# Side-chain replacements in a nanobody against RsfS

The surface that this nanobody covered on ribosomal silencing factor RsfS, from the Bacteroidota/Chlorobiota group, was a stretch of β-strands with neighbouring loops and helices. It mixed aromatic and aliphatic side chains with charged ones, most of them acidic. All structures and binding outcomes here were predicted by computation, not measured.

Target sequence: MKPRSSKTLAINIAKIASEKLASTILILELKNVESAPADYFVICSTHSQPQTKSVFDEIYYQIKNLGITLPKIEGLDSLDWILLDYFDVVVHVMTEEARNFYKLEKLWSDAKFFTLDEENKPISFKRENLKKMFSAPTV

Starting nanobody: QVQLVESGGGLVQSGDSLRLSCTASGRTGRILIMGWYRQAPGKRRELVADILGERLTRYADSVKGRFTISRDNTKDTVYLQMNSLKPEDTAVYYCNAFVAKELEEYWGKGTQVTVSS

The two are predicted to dock like this:
Amino acid sequence: MKPRSSKTLAINIAKIASEKLASTILILELKNVESAPADYFVICSTHSQPQTKSVFDEIYYQIKNLGITLPKIEGLDSLDWILLDYFDVVVHVMTEEARNFYKLEKLWSDAKFFTLDEENKPISFKRENLKKMFSAPTV
Amino acid sequence: QVQLVESGGGLVQSGDSLRLSCTASGRTGRILIMGWYRQAPGKRRELVADILGERLTRYADSVKGRFTISRDNTKDTVYLQMNSLKPEDTAVYYCNAFVAKELEEYWGKGTQVTVSS
Repeated sequence: MKPRSSKTLAINIAKIASEKLASTILILELKNVESAPADYFVICSTHSQPQTKSVFDEIYYQIKNLGITLPKIEGLDSLDWILLDYFDVVVHVMTEEARNFYKLEKLWSDAKFFTLDEENKPISFKRENLKKMFSAPTV
Repeated sequence: QVQLVESGGGLVQSGDSLRLSCTASGRTGRILIMGWYRQAPGKRRELVADILGERLTRYADSVKGRFTISRDNTKDTVYLQMNSLKPEDTAVYYCNAFVAKELEEYWGKGTQVTVSS
């Protein structure tokens, strides 16, 4: 049950986000990106600040119950963008507005991209398809 | 509102070092990202480096290994240590801050860095 690798931890976190109905879930593998600060990013979108908190709470609770060292947390004061820093894996829970505004995926374009299929299994994702994932711009 | 004040720019010779600093002041929520962009005459503004939270740094390829970004959260201050400067590093360097609350982005007025050969 306890994740043995940063990849397994990232996938578990993505599954939890999916179970809490987060959308646009991406896993960025950064192991081969020069000077990257982590092995993986997990990025997901929410429709509201309350949903952001709900997704964060579930990730925090379930990962803690697996015996993983507690993450450093930022962003709880605003709920537009919560960061959970598990050191090797960094989790970004963002409202759609924050996701569209900052676009982390474009800034780490050298990463390998994965998403979850319909059975919550990781599958490769072509980064040229990033434009298809984002909704209309917010004002 | 947030005000960003840069300092540390100047005229130096190729191979020299400079350290830029930028302090944020005003009524802010959490400043999630602080960083540096630069713009040379006739060019678009480009990212140099930024830091998300306390440790998640990112660098442009052209400055990797030469520049180091760091942040002092107790002072809301970001630093850019620029070593081994080259003439192509000549630009106006702008401080940038992103406040996650209400998704607000702020820019400084910029500081000139000129590297002569």

Residues are numbered sequentially along each chain, not by an antibody scheme.

All three binding loops reached the target. In CDR1, R30 paired with target E74, while L32 and I33 lay against target W81. CDR2 made both polar and nonpolar contacts through D50, L52, E54, R55, L56 and R58. CDR3 used F98, K101, E102 and L103 to meet target W81, the loop before it and a nearby helix. This design was the first running best, and each trial was built on the running best and compared with it.

## Trial 1: T57P and F98Y

With T57P in CDR2 and F98Y in CDR3, predicted binding was far weaker. Binder T57 had only grazed target S35, P37 and W108, whereas F98 had rested against target W81 and F101. The variant could not be placed reliably. Proline may have distorted CDR2, or the added hydroxyl may have fitted badly between the aromatic rings.

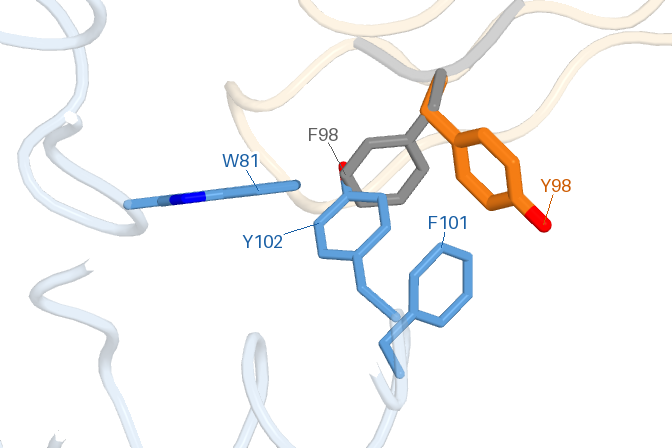
Binder F98Y beside target W81, F101 and Y102, with the old side chain gray, the new one orange and target residues blue. The close-ups each come from a single predicted structure, whose polar contacts are dashed; only those that persist from model to model count as bonds in the text.

## Trial 2: D50E

D50E in CDR2 left predicted binding about the same, and the starting design was retained. Both acids hydrogen-bonded to target Y102, so the extra methylene seemed to be tolerated. Binder L56 also gained contact with target L83, without evident benefit.

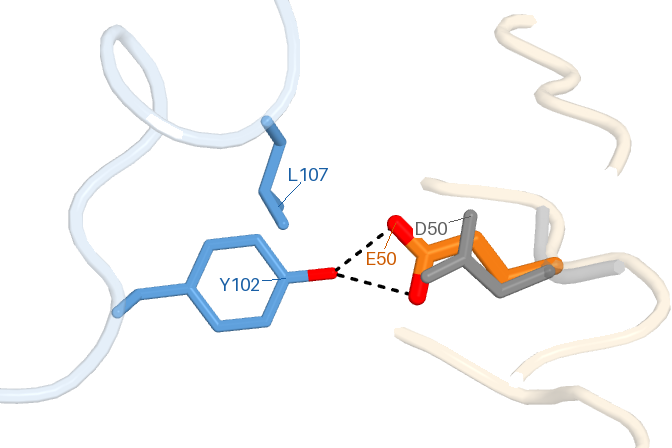
Binder D50E with target Y102 and L107.

## Trial 3: K101Q

The CDR3 replacement K101Q was disfavored by the calculation. Glutamine lay against target S78 as lysine had, and binder R58 gained a hydrogen bond to target Y102, so the contacts did not explain the decline. Lysine's positive charge may have suited a target loop carrying D77 and D80.

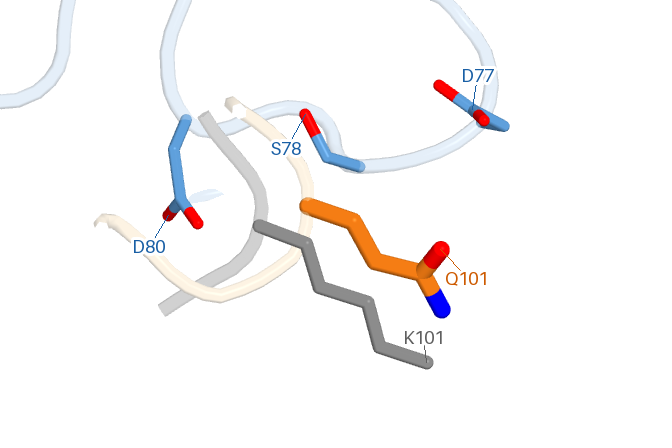
Binder K101Q near target D77, S78 and D80.

## Trial 4: L32V and I33L

Together, L32V and I33L in CDR1 made a poorer predicted binder. V32 still touched target W81, but L33 lost the steady contacts that isoleucine had made with target W81 and Y102. A new hydrogen bond from binder R58 to the backbone of target L107 did not compensate. Leucine and isoleucine differ only in branching, so shape may have mattered at position 33, although neither replacement was tested alone.

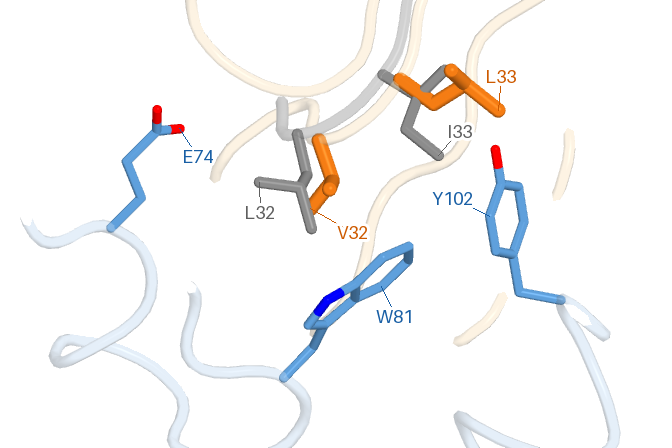
Binder L32V and I33L with target E74, W81 and Y102.

## Trial 5: R55P and R58Q

The CDR2 pair R55P and R58Q was strongly disfavored by the calculation. Binder R55 had formed a salt bridge with target D85, hydrogen-bonded to the backbone of target P37 and F87, and leaned on F87. Binder R58 had lain against target L107 and W108. No dependable arrangement emerged for the variant, plausibly in part because proline offers neither charge nor hydrogen-bond donors.

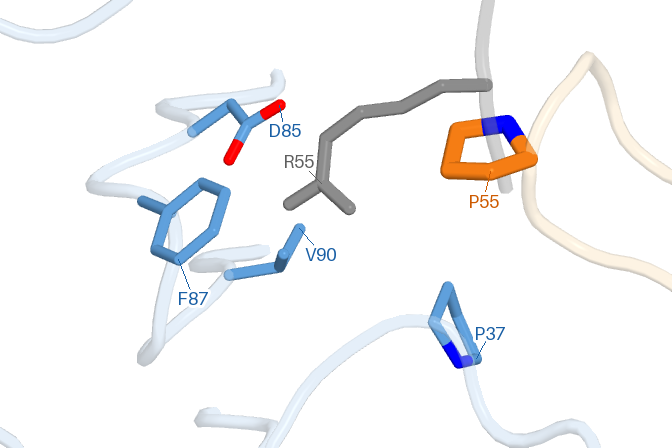
Binder R55P among target P37, D85, F87 and V90.

## Trial 6: R55K and K101N

After R55K and K101N, predicted binding was much weaker. The complex became too uncertain to show new contacts. Lysine kept the charge that had faced target D85, but lacked arginine's flat guanidinium group, which can bridge several acceptors. Asparagine also removed the charge beside target S78, so either replacement could have contributed.

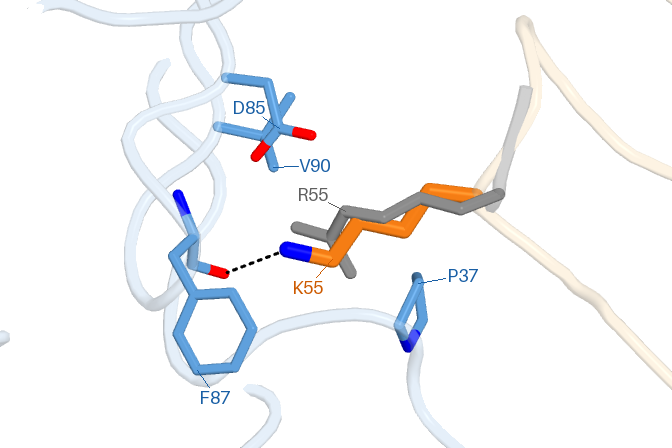
Binder R55K with target P37, D85, F87 and V90.

## Trial 7: R30Y and R55K

Combining R30Y with R55K gave a far poorer predicted binder. The two arginines had formed salt bridges with target E74 and D85, respectively, and without them the nanobody found no reliable position. R55K was shared with the previous trial, which suggested that positive charge alone was insufficient at position 55.

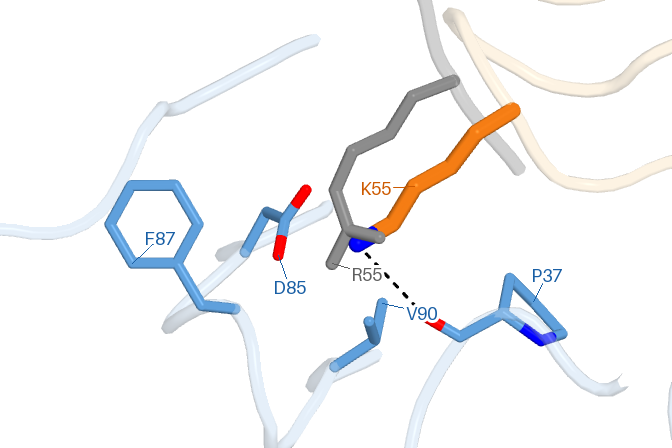
Target P37, D85, F87 and V90 around binder R55K.

## Trial 8: L56G and K101Y

L56G in CDR2 with K101Y in CDR3 was heavily disfavored by the calculation. Leucine had sat against target P37 and V90, and lysine against target S78, but the variant's placement was uncertain. Glycine probably left a hydrophobic gap and loosened the loop, while tyrosine exchanged a flexible cation for a bulky ring.

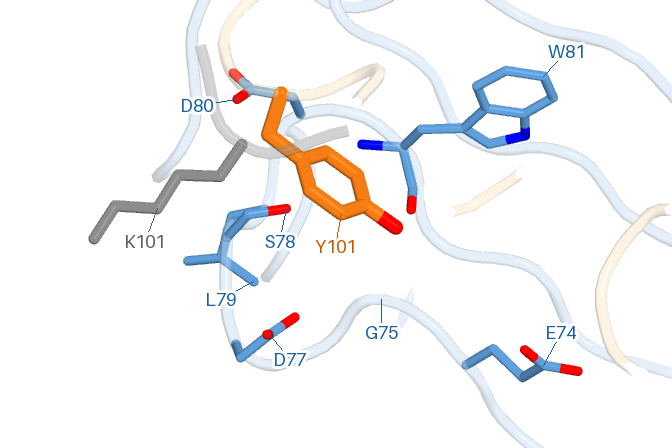
Binder K101Y, laid onto the earlier design's pose, near target D77, S78, D80 and W81.

## Trial 9: R55V and R58Q

R55V and R58Q made predicted binding far weaker. No trustworthy complex was obtained. Valine, short and nonpolar, could not reproduce arginine's bonds to target D85 and the nearby backbone, and glutamine offered less surface to target L107 and W108. As in trial 5, the two effects could not be separated.

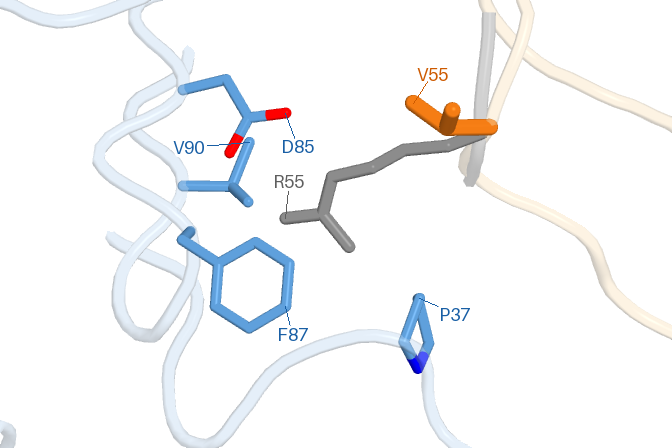
Binder R55V, superimposed on the earlier design's pose, with target P37, D85, F87 and V90.

## Trial 10: R30Y and L52E

With R30Y in CDR1 and L52E in CDR2, predicted binding was essentially unchanged, and the starting design remained the running best. Y30 replaced the salt bridge to target E74 with a hydrogen bond and close packing. E52 lost leucine's contact with target W81, kept that with L83 and hydrogen-bonded to target H92. Gains may have balanced losses. The tolerance of R30Y here also pointed toward R55K as the trouble in trial 7.

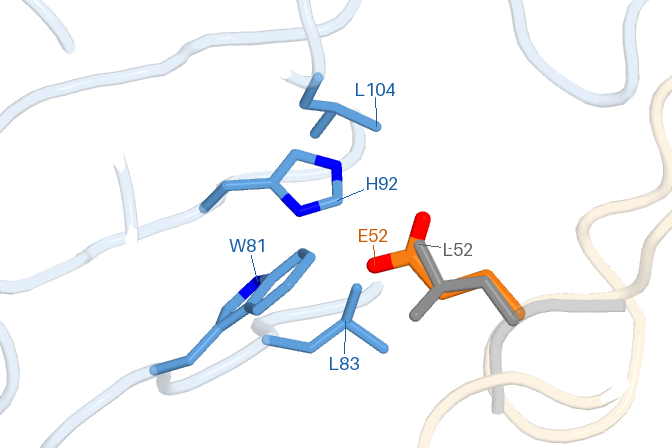
Binder L52E beside target W81, L83, H92 and L104.

## Trial 11: G29F and R30Q

The CDR1 replacements G29F and R30Q produced a better predicted binder, and both entered the running best. Glycine had made no steady contact, whereas F29 rested on target D77. Q30 gave up the salt bridge but lay against target E74 and hydrogen-bonded to it. It also bonded to the backbone of target G75 and, through its own backbone, to target D77. Elsewhere, binder L56 reached target L83. The broader network may have outweighed one lost charge pair, though neither replacement could be credited alone.

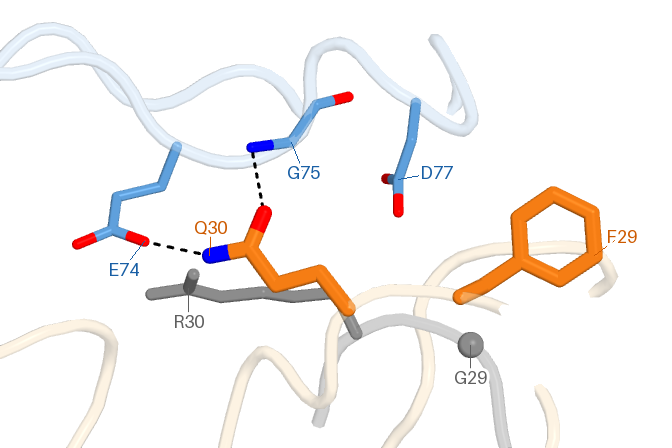
Binder G29F and R30Q with target E74, G75 and D77.

## Trial 12: F29W and L103R

Introducing F29W in CDR1 and L103R in CDR3 weakened predicted binding. W29 only brushed target D77, and binder Q30 lost its hydrogen bonds to target E74, G75 and D77. R103 kept leucine's contacts with target E97 and F101 but lost A98, and formed no salt bridge with E97. The larger ring may have displaced CDR1, and arginine may have fitted the helix less closely.

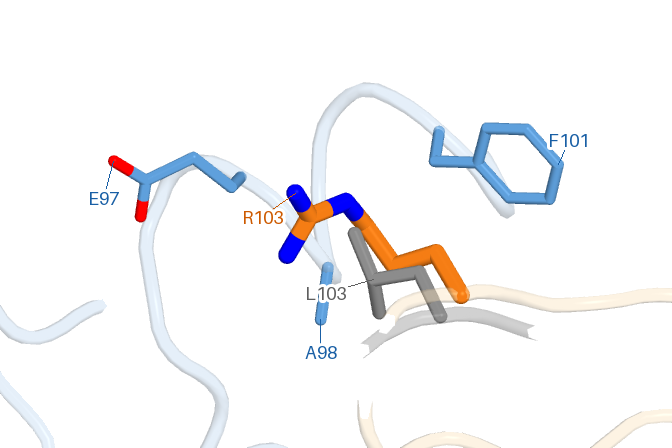
Binder L103R beside target E97, A98 and F101.

## Trial 13: T28I and D50E

T28I in CDR1 with D50E in CDR2 was favored by the calculation, and both were carried forward. Neither residue at position 28 touched the target steadily. In the running best, D50 had been only just in contact with target Y102, and the longer E50 restored a hydrogen bond. Since D50E had been neutral in trial 2, its reach may have mattered only in this background, or I28 may have helped indirectly.

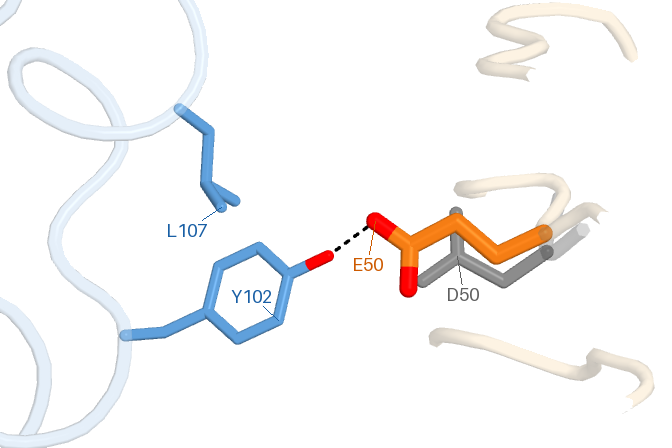
Target Y102 and L107 beside binder D50E.

## Trial 14: R58Y

With R58Y alone in CDR2, predicted binding was stronger, and the variant became the running best. Tyrosine lay against target L107 and W108 as arginine had, but a neutral aromatic ring probably matched this hydrophobic patch better. Binder framework residue K64 also gained contact with target E34 and a hydrogen bond to its backbone, while binder Q30 lost its bond to target G75. The benefit belonged to R58Y, though part of it may have been indirect.

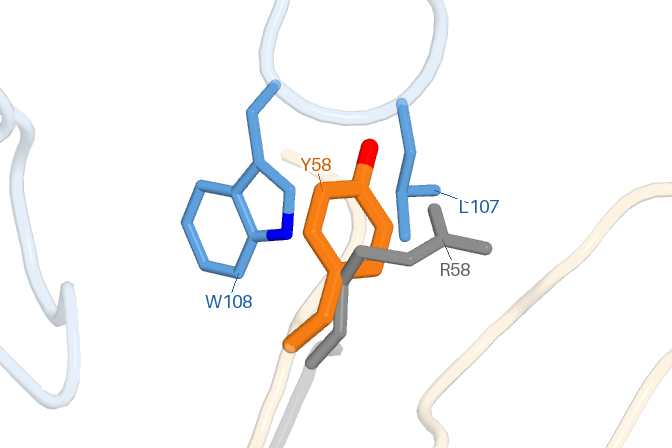
Binder R58Y with target L107 and W108.

## Trial 15: I33V and L56T

The variant carrying I33V and L56T was a much poorer predicted binder. I33 had touched target W81 and Y102, and L56 had fitted against target P37, L83 and V90. The new complex was too uncertain to interpret. Both replacements removed nonpolar bulk, and threonine's hydroxyl probably suited the hydrophobic surroundings poorly.

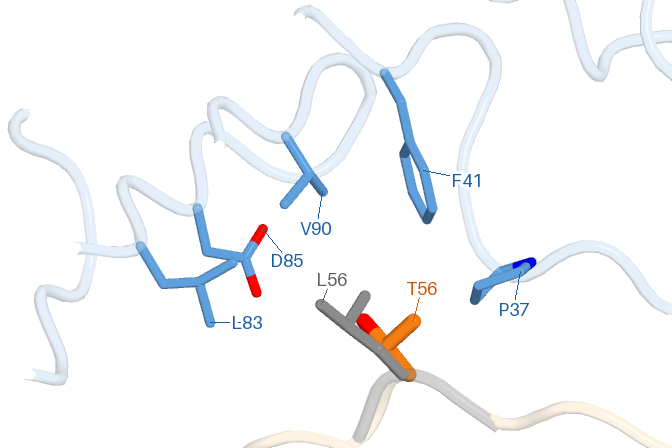
Binder L56T, laid onto the earlier design's pose, among target P37, F41, L83, D85 and V90.

## Trial 16: T57V and K101Q

T57V with K101Q was disfavored by the calculation. V57 skimmed target S35, P37 and W108 as threonine had, and Q101 still met target S78, so the contacts offered no explanation. The agreement with trial 3 supported a role for lysine's charge near the acidic loop.

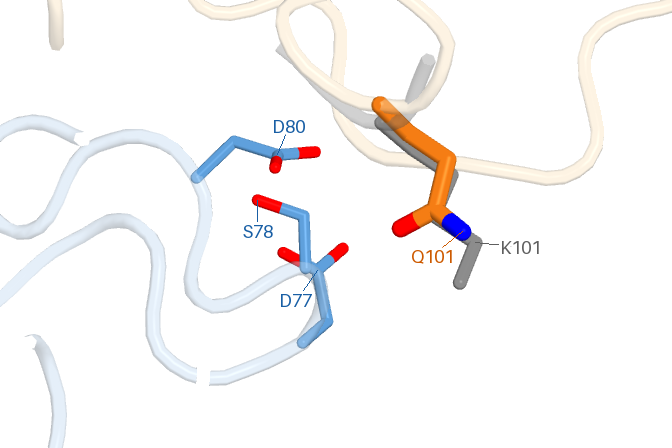
Target D77, S78 and D80 around binder K101Q.

## Trial 17: R55W and L56P

The adjacent replacements R55W and L56P left predicted binding far weaker. The original pair had combined polar bonds around target D85 with packing against target P37, L83 and V90, and the variant could not be positioned with confidence. Tryptophan could not supply the salt bridge, and proline may have bent the loop away.

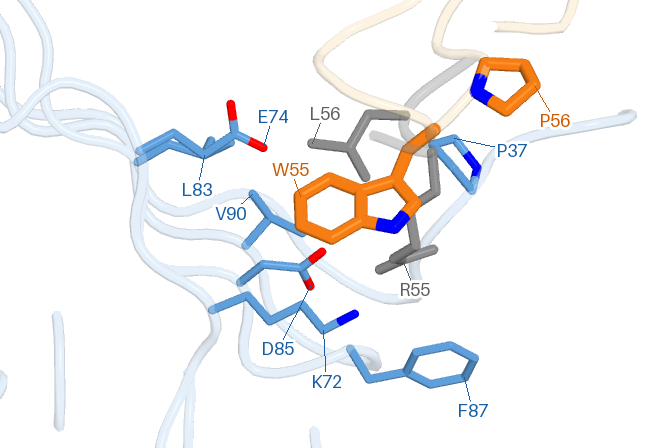
Binder R55W and L56P, superimposed on the earlier design's pose, near target P37, L83, D85, F87 and V90.

## Trial 18: I33V and Y58I

I33V and Y58I were strongly disfavored by the calculation. Yet V33 still touched target W81 and Y102, I58 still touched target L107 and W108, and binder Q30 regained its bond to the backbone of target G75. These contacts did not account for so large a decline. The smaller side chains may have reached the same partners while filling the space less well.

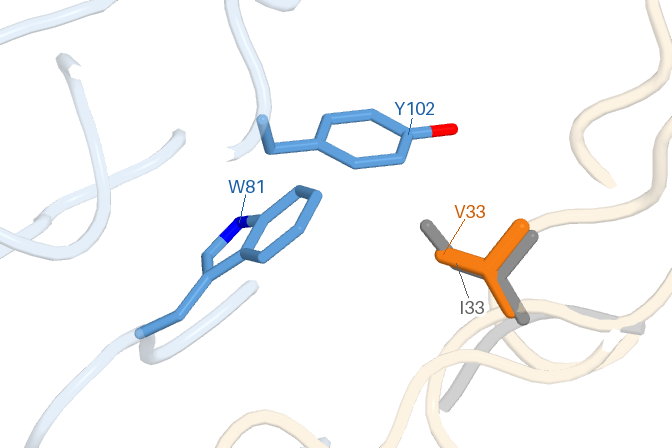
Binder I33V with target W81 and Y102.

## The design with T28I, G29F, R30Q, D50E and R58Y

The overall best design came from trial 14. It carried these five replacements and was a far better predicted binder than the start, with a confidently modelled interface.

Final nanobody: QVQLVESGGGLVQSGDSLRLSCTASGRIFQILIMGWYRQAPGKRRELVAEILGERLTYYADSVKGRFTISRDNTKDTVYLQMNSLKPEDTAVYYCNAFVAKELEEYWGKGTQVTVSS

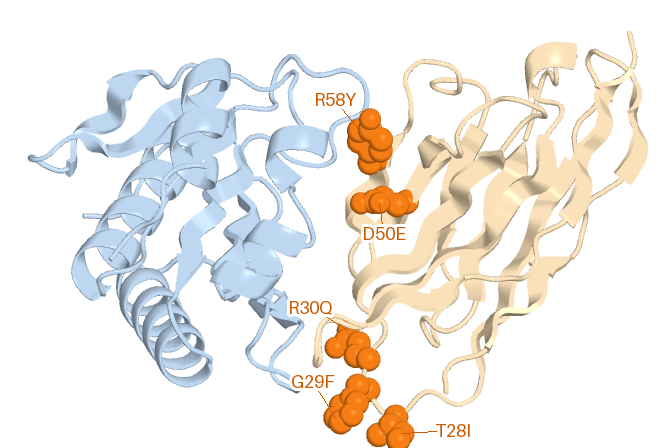
The whole final complex, with the target pale blue, the binder pale orange and side chains that differ from the start as orange spheres.

## What RsfS wanted from a binder

The predictions favored a CDR2 with arginine at 55, bonding to target D85 and the backbone of P37 and F87, and leucine at 56, against target P37, L83 and V90. Every variant altered at either position fared far worse, although each carried two replacements. At binder position 58, tyrosine was preferred to arginine against target L107 and W108.

Around target W81, F101 and Y102, the favored designs kept hydrophobic binder residues L32, I33, L52, F98 and L103, with an acid at 50 to accept a hydrogen bond from Y102. At the polar margins, they combined binder F29 and Q30 near target E74 and D77, and retained K101 beside the acidic loop. Binder E54 paired with target K72 but was never varied.

The calculations argued against glutamine at 101 and against combinations that put proline in CDR2, shrank the side chain at 56, or reshaped the one at 33. Even conservative replacements such as R55K and I33V appeared only in strongly disfavored variants, suggesting that predicted binding to this surface depended on side-chain shape as well as charge and hydrophobicity.